Researcher: The target is an acyl carrier protein from Actinomycetes: MSTDTIEAVRGVVAQHAALERDPATLAPDDDLFDAGMTSHRSVNLMMALEEELDVEFPDSALTRETFTSLRSIATAVDQVRG

The starting antibody Fv, numbered sequentially along each chain (HC and LC), is: VH: EVQLVESGGGLVQPGGSLRLSCAASGFTISDYVMHWVRQAPGKGLEWVASIRLSLGMTSYADSVKGRFTISADTSKNTAYLQMNSLRAEDTAVYYCAREYDDDYYDDYSYSSLDYWGQGTLVTVSS VL: DIQMTQSPSSLSASVGDRVTITCRASQSDFYAFAWYQQKPGKAPKLLIYSATTLQSGVPSRFSGSRSGTDFTLTISSLQPEDFATYYCQQILVGRAKVTFGQGTKVEIK

Backbone model:
């Protein structure tokens, strides 16, 4: 898992997830739902990640566990890429 | 009053084509996800295809992928299902349905197919 | 690959009986869950959305419940007009992909 991927995910979260907390302050393992992520925001984030990072998540990756943190999202992105 | 009216069904030979229409009134289809769901005689419900019009995103059941195309004409408030290379197992009543997504609660669990048309029969027979 | 296992496939009951229909799913995150009623020759009708919320105009004898990935439709006192087939359903919301259960035919003795 690449720290470059975590930082790419952070950028998409900053632009698209509408969290109340500044994404620059999030540690990779911080719980995004504690930071204001919601079910609808996680779906919107998923679509934004696919567009911005040019990936397509498998249906099996579309879980709350995947979208719990910057690291878990980045792990899923890296798995799709390769 | 929300209404969905399907049309375009009929008798067609295997290998043939049909285009189904779903004319909507009482709402603007570009704000919603539209679905086609079919039911073979005596069988259960089978989802066929959907289009999320705001994104132009389409999805298809594996059984129809490559043969069917869902589309819409927002100026006519109408969704379509183009069915090509029809087979006997495509014989069914085809329903159009609207997916409601109520983000008032900020929870996707409220999505459902809240309005359905009455269906149009497609019979594929030689 | 998400599967919906609905049971029973059919049942017979008397007017006034309590009827329970179950669906088991392999996954529930990012999914919306609903129950539908279909009478012969008619389009399906939404009964319950969000697993437990009754659609407007549906009689209060219908209820839905959820425990994890186990979903239940209950008819507290079966009426003659409840003769129908019932379907559970999930939507994968981010993909607008839908899966229906196999259906449960309820027959009134």
């Amino acid at each position: 898992m690449s720290t470059d991927t975590i930082e790419a995910v952070r950028g998409v979260v900053a632009q698209h997830a509408a969290l109340e907390r500044d994404p620059a302050t999030l540690a990779p393992d911080d719980d995004l739902f504690d930071a204001g992520m919601t079910s609808h925001r996680s779906v919107n984030l998923m679509m934004a990640l696919e567009e911005e990072l040019d990936v397509e998540f498998p249906d099996s990756a579309l879980t709350r566990e995947t979208f719990t943190s910057l690291r878990s999202i980045a792990t899923a992105v890296d798995q799709v890429r390769g | 009053e929300v209404q969905l009216v399907e049309s375009g069904g009929g008798l067609v030979q295997p290998g043939g084509s049909l285009r189904l229409s779903c004319a909507a009134s009482g709402f603007t289809i570009s704000d919603y996800v539209m679905h086609w769901v079919r039911q073979a005689p005596g069988k259960g419900l089978e989802w066929v295809a959907s289009i999320r019009l705001s994104l132009g995103m389409t999805s298809y059941a594996d059984s129809v992928k490559g043969r069917f195309t869902i589309s819409a004409d927002t100026s006519k408030n109408t969704a379509y299902l183009q069915m090509n290379s029809l087979r006997a197992e495509d014989t069914a009543v085809y329903y159009c349905a609207r997916e409601y997504d109520d983000d008032y609660y900020d929870d996707y669990s409220y999505s459902s197919l809240d309005y359905w048309g009455q269906g149009t029969l497609v019979t594929v027979s030689s | 690959d998400i599967q919906m296992t609905q049971s029973p496939s059919s049942l017979s009951a008397s007017v006034g009986d309590r009827v329970t229909i179950t669906c088991r799913a392999s996954q529930s995150d990012f999914y919306a869950f609903a129950w539908y009623q279909q009478k012969p020759g008619k389009a399906p009708k939404l009964l319950i959305y969000s697993a437990t919320t009754l659609q407007s105009g549906v009689p209060s004898r219908f209820s839905g419940s959820r425990s994890g990935t186990d979903f239940t439709l209950t008819i507290s006192s079966l009426q003659p007009e409840d003769f129908a087939t019932y379907y559970c359903q999930q939507i994968l919301v981010g993909r607008a992909k839908v899966t229906f259960g196999q259906g449960t035919k309820v027959e009134i003795k």

Modeller: All structures and binding effects here are predictions, not measurements.

Researcher: What are HC Y108->D, LC D29->E and LC L92->K likely to do to binding?

Modeller: Likely diminish it sharply. HC Y108 rests on target S39 and V43, LC D29 on T63, and LC L92 on D59 and L62. Charging two hydrophobic contacts may be costly, but the candidate has no reliable pose to check.

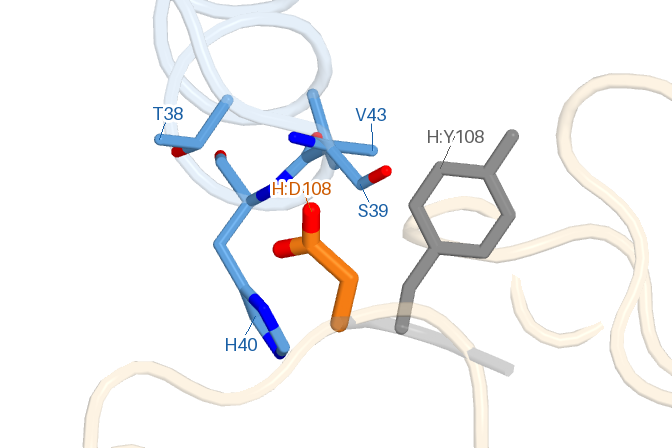
HC Y108->D overlaid near target S39 and V43, with old side chains gray, new ones orange and target residues blue. Each close-up shows one of several predicted models, with close polar atoms joined by dashes; only those that persist from model to model count as bonds in the text.

Researcher: Would HC D106->S with HC Y108->V compromise the hold on the target?

Modeller: Unlikely; it probably stays about the same. HC position 106 loses its hydrogen bond to target T38, and valine only grazes H40. LC V93 gains contact with target V43, perhaps compensating.

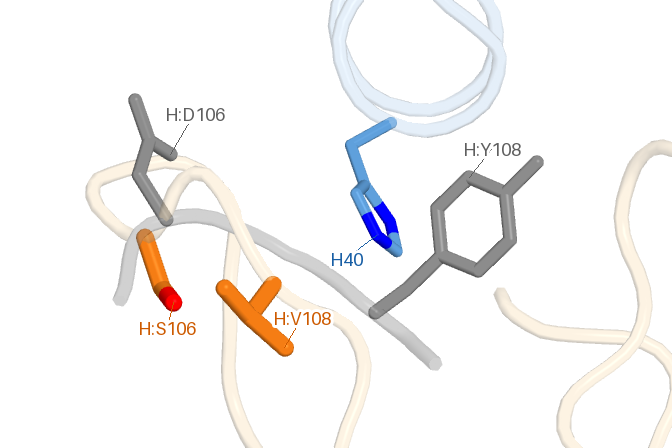
HC D106->S and Y108->V near target H40.

Researcher: Can I order HC D102->F, HC Y108->G and LC F30->W without losing binding?

Modeller: Yes, predicted binding holds roughly steady. Glycine gives up target S39 and V43, but HC F102 covers both, plus H40, so one ring may replace another. LC W30 keeps target L62 and T63, trading S42, V43 and F67 for F33 and R64.

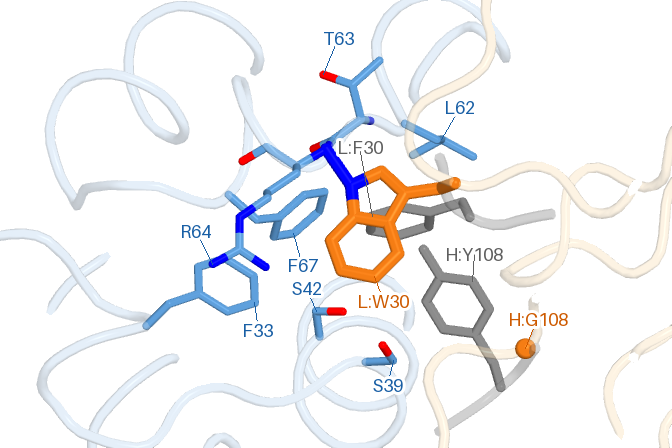
LC F30->W and HC Y108->G near target F33, S39, L62 and T63.

Researcher: Real talk, are HC D107->N and LC R95->F bad news?

Modeller: Yes, predicted binding suffers, with no dependable pose. HC D107 only brushes the target. LC R95, in CDR-L3, forms salt bridges with target E50 and D59, hydrogen-bonds to the F57 backbone and lies against M46 and L62. Phenylalanine cannot supply those polar bonds, making it the likelier cause.

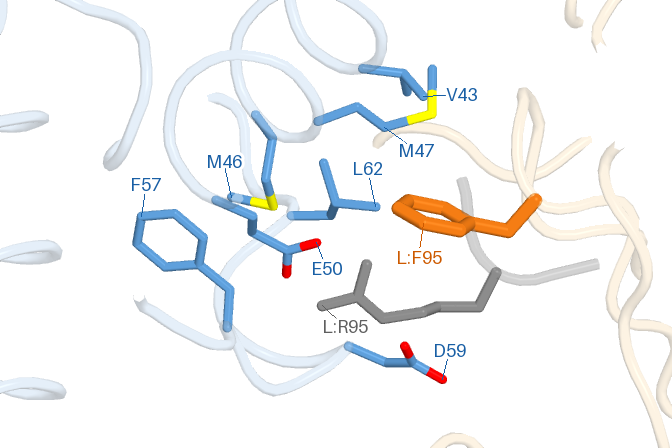
LC R95->F near target M46, E50, F57 and D59.

Researcher: What should LC D29->N and LC F30->Y do?

Modeller: Likely very little. Asparagine keeps the contact with target T63. Tyrosine loses the phenylalanine's steady packing, including on target V43, L62 and F67, and the contacts don't explain why that is tolerated.

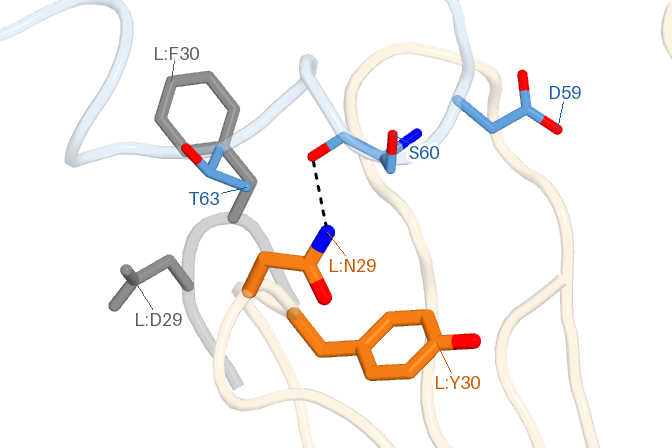
LC F30->Y and D29->N near target D59, S60 and T63.

Researcher: Would HC M57->Q and HC S109->D loosen the hold?

Modeller: Unlikely; it probably tightens greatly, and this candidate becomes the reference. HC M57 only skims target M47, and neither new residue makes steady contact. However, HC Y110 now meets target H40 and LC V93 meets V43, suggesting an indirect effect on the loops.

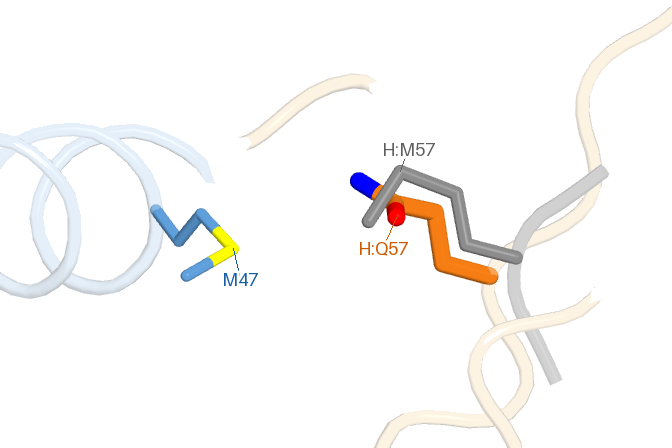
HC M57->Q near target M47.

Researcher: Can I safely order HC D101->L with LC R95->S?

Modeller: No, binding likely drops steeply. Leucine cannot make HC D101's hydrogen bond to target H40, and serine forfeits the salt bridges to E50 and D59. The pose shifts, and HC Y108 and Y110 lose their contacts too.

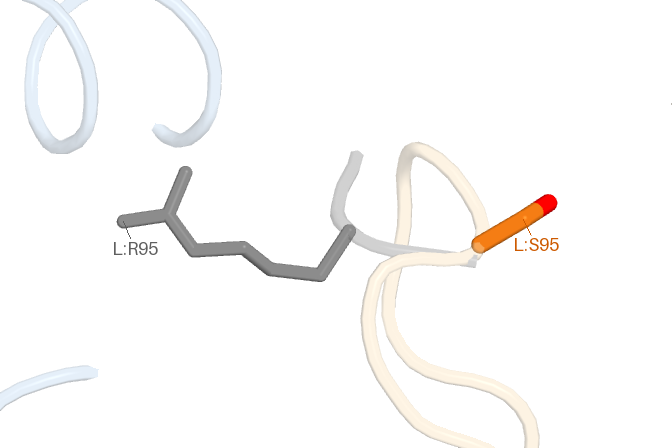
LC R95->S, with no target residue close enough to draw.

Researcher: Are HC D103->E, HC Y110->L and LC F30->M bad news?

Modeller: Yes, predicted binding suffers badly. Glutamate still reaches target H40, but leucine loses the tyrosine's contact there. Methionine keeps target L62 and T63 while dropping V43 and F67. Removing both rings plausibly thins the packing.

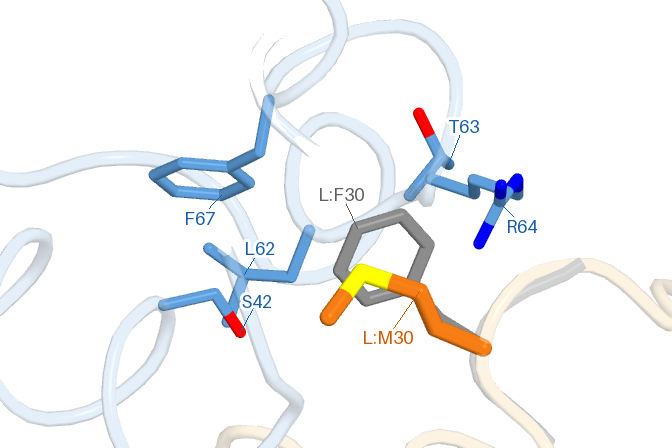
LC F30->M near target L62, T63 and F67.

Researcher: What are HC D107->F, HC Y108->W and LC V93->P likely to do?

Modeller: Likely diminish binding. The pose shifts, with tryptophan on target L62 and T63 rather than S39 and V43. Phenylalanine finds no steady partner, proline retains little of the valine's contact with target V43, and HC Y110 leaves H40.

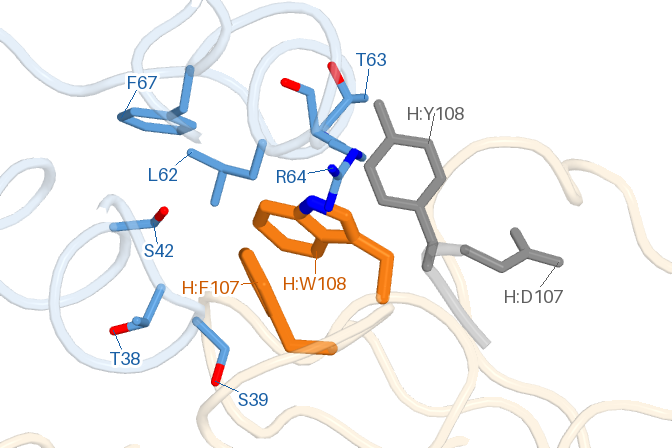
HC Y108->W and D107->F near target S39, L62 and T63.

Researcher: Would HC R52->H and HC Y108->M compromise the hold?

Modeller: Yes, likely severely. HC R52's faint contact with target M47 disappears, as does HC Y108's packing. HC Y110 and LC D29 also lose contacts. Earlier candidates tolerate losing HC Y108, so its ring alone may not explain this.

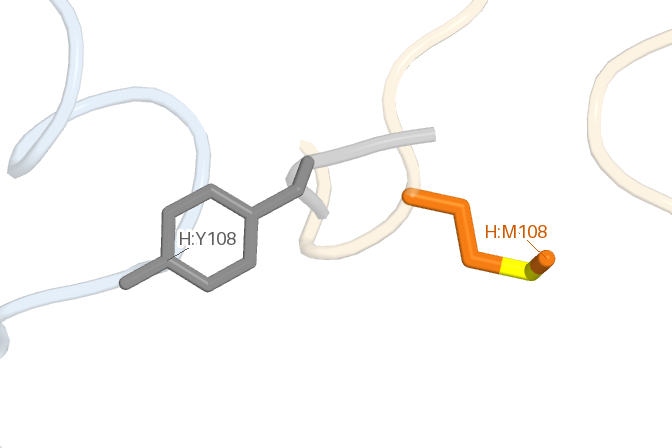
HC Y108->M, with no target residue within drawing range.

Researcher: Can I order HC Y104->D, HC Y110->K and LC V93->S without worry?

Modeller: No, binding likely falls a long way. Serine still touches target V43, and aspartate merely grazes H40, where HC Y104 has no steady contact. Lysine loses HC Y110's packing on target H40, which may suit a ring better than a flexible cation.

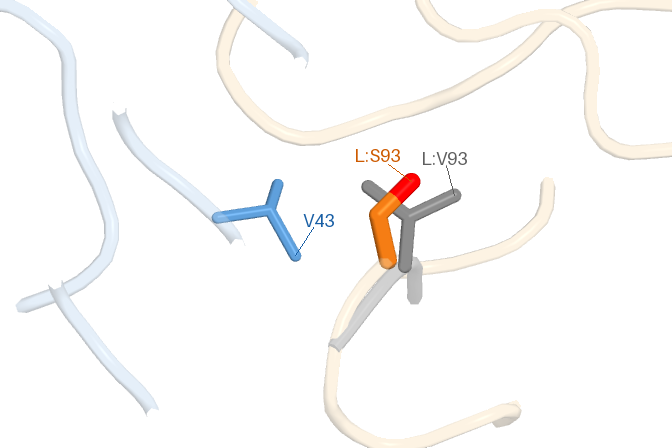
LC V93->S beside target V43.

Researcher: Honestly, are HC D103->A, LC F30->N and LC R95->S bad news?

Modeller: Yes, predicted binding is far weaker, and no trustworthy pose emerges. These mutations remove side chains that contact target H40, the hydrophobic V43, L62 and F67, and the acidic E50 and D59, respectively. Their costs cannot be separated.

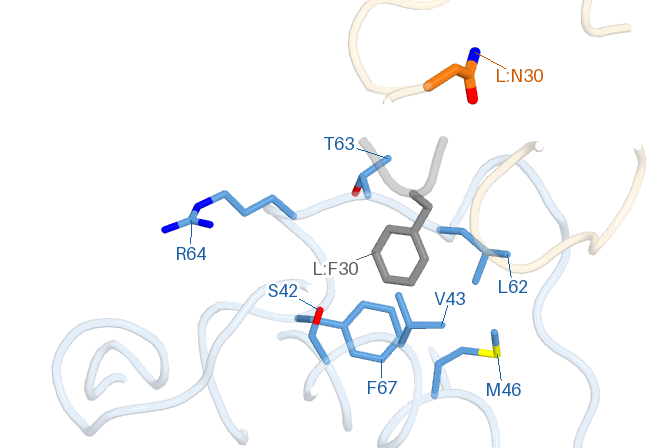
LC F30->N overlaid near target V43, L62 and F67.

Researcher: What will HC L55->F and HC Y110->F likely do?

Modeller: Likely nothing much. HC F55 packs against target M47, which leucine hardly reaches. HC F110 keeps target H40 and adds V43, so the tyrosine's hydroxyl seems dispensable.

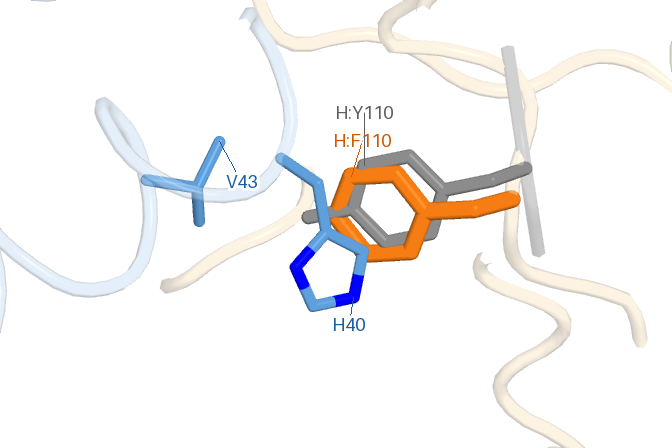
HC Y110->F beside target H40 and V43.

Researcher: Would HC L55->Y, HC D106->E and LC D29->R weaken the hold?

Modeller: Yes, probably by a lot. Tyrosine reaches target M47, but the longer glutamate loses HC D106's hydrogen bond to the S39 backbone. Arginine keeps target T63 but loses LC D29's bond to the R64 backbone, and R64's own positive charge may repel it.

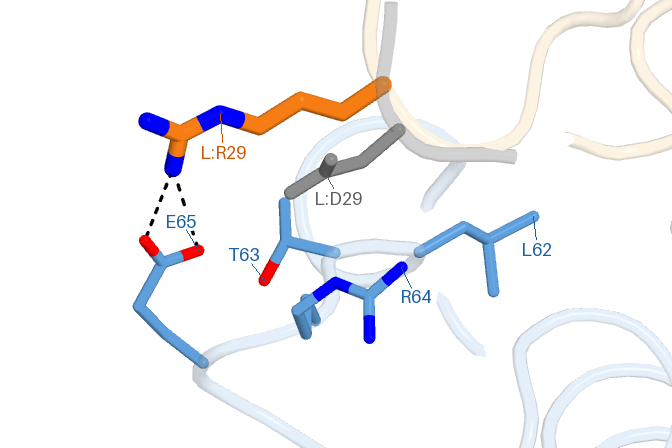
LC D29->R near target T63 and R64.

Researcher: Can I order HC D103->E, HC Y108->P and HC Y110->K without losing binding?

Modeller: No, binding likely drops. In a shifted pose, glutamate and lysine both lose target H40, while proline keeps V43 but not S39. HC Y105 gains target N44 and M47, apparently too little to compensate.

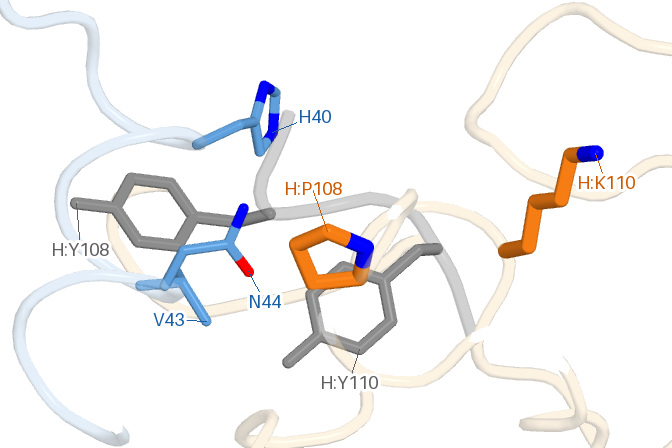
HC Y108->P and Y110->K near target H40, V43 and N44.

Researcher: Real talk, are HC T58->I, LC G94->L and LC V98->A bad news?

Modeller: No, good news: predicted binding rises, making this the reference. Glycine barely reaches the target, whereas LC L94 packs against S42, V43, L62 and F67. Covering that largely hydrophobic patch is the likeliest cause, though it isn't isolated; the other mutated positions make no steady contact. The pose shifts, bringing HC L55 onto target H40 and V43 and HC Q57 onto M47, while HC Y110 leaves H40.

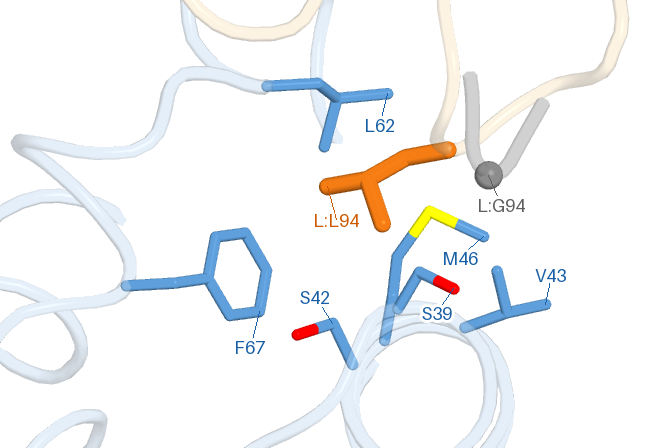
LC G94->L against target S42, V43, L62 and F67.

Researcher: Which design is best overall?

Modeller: That one, predicted to bind far better than the start. It carries HC M57->Q, T58->I and S109->D, with LC G94->L and V98->A: VH: EVQLVESGGGLVQPGGSLRLSCAASGFTISDYVMHWVRQAPGKGLEWVASIRLSLGQISYADSVKGRFTISADTSKNTAYLQMNSLRAEDTAVYYCAREYDDDYYDDYDYSSLDYWGQGTLVTVSS VL: DIQMTQSPSSLSASVGDRVTITCRASQSDFYAFAWYQQKPGKAPKLLIYSATTLQSGVPSRFSGSRSGTDFTLTISSLQPEDFATYYCQQILVLRAKATFGQGTKVEIK

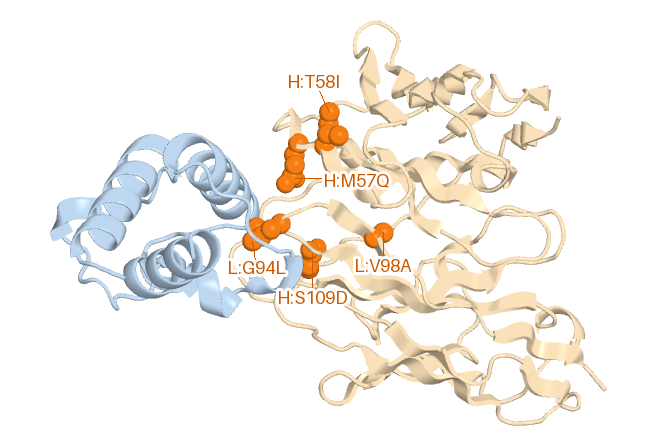
The final complex, with the target pale blue, the binder pale orange and mutated side chains as orange spheres.

Researcher: What does this target want from a binder?

Modeller: The predictions favor positive charge facing target E50 and D59, supplied by LC R95 and K97. Next to that, they favor hydrophobic side chains: leucines at LC 92 and 94 around target L62, and an aromatic at LC 30, which ends up against F33, T63 and R64.

Target T38, S39 and H40 suit short hydrogen-bond acceptors, here HC D101 and D103, with HC Y104 and Y105 packing alongside. LC D29 similarly bonds to the target R64 backbone.

The predictions disfavor replacing LC R95, putting non-aromatic residues at LC 30 or HC 110, and placing arginine at LC 29, though each was tried only alongside other mutations. Extra packing on target M47 brings no evident gain by itself, while the largest predicted gain comes from mutations with no steady target contact, so positions supporting the loops deserve attention too.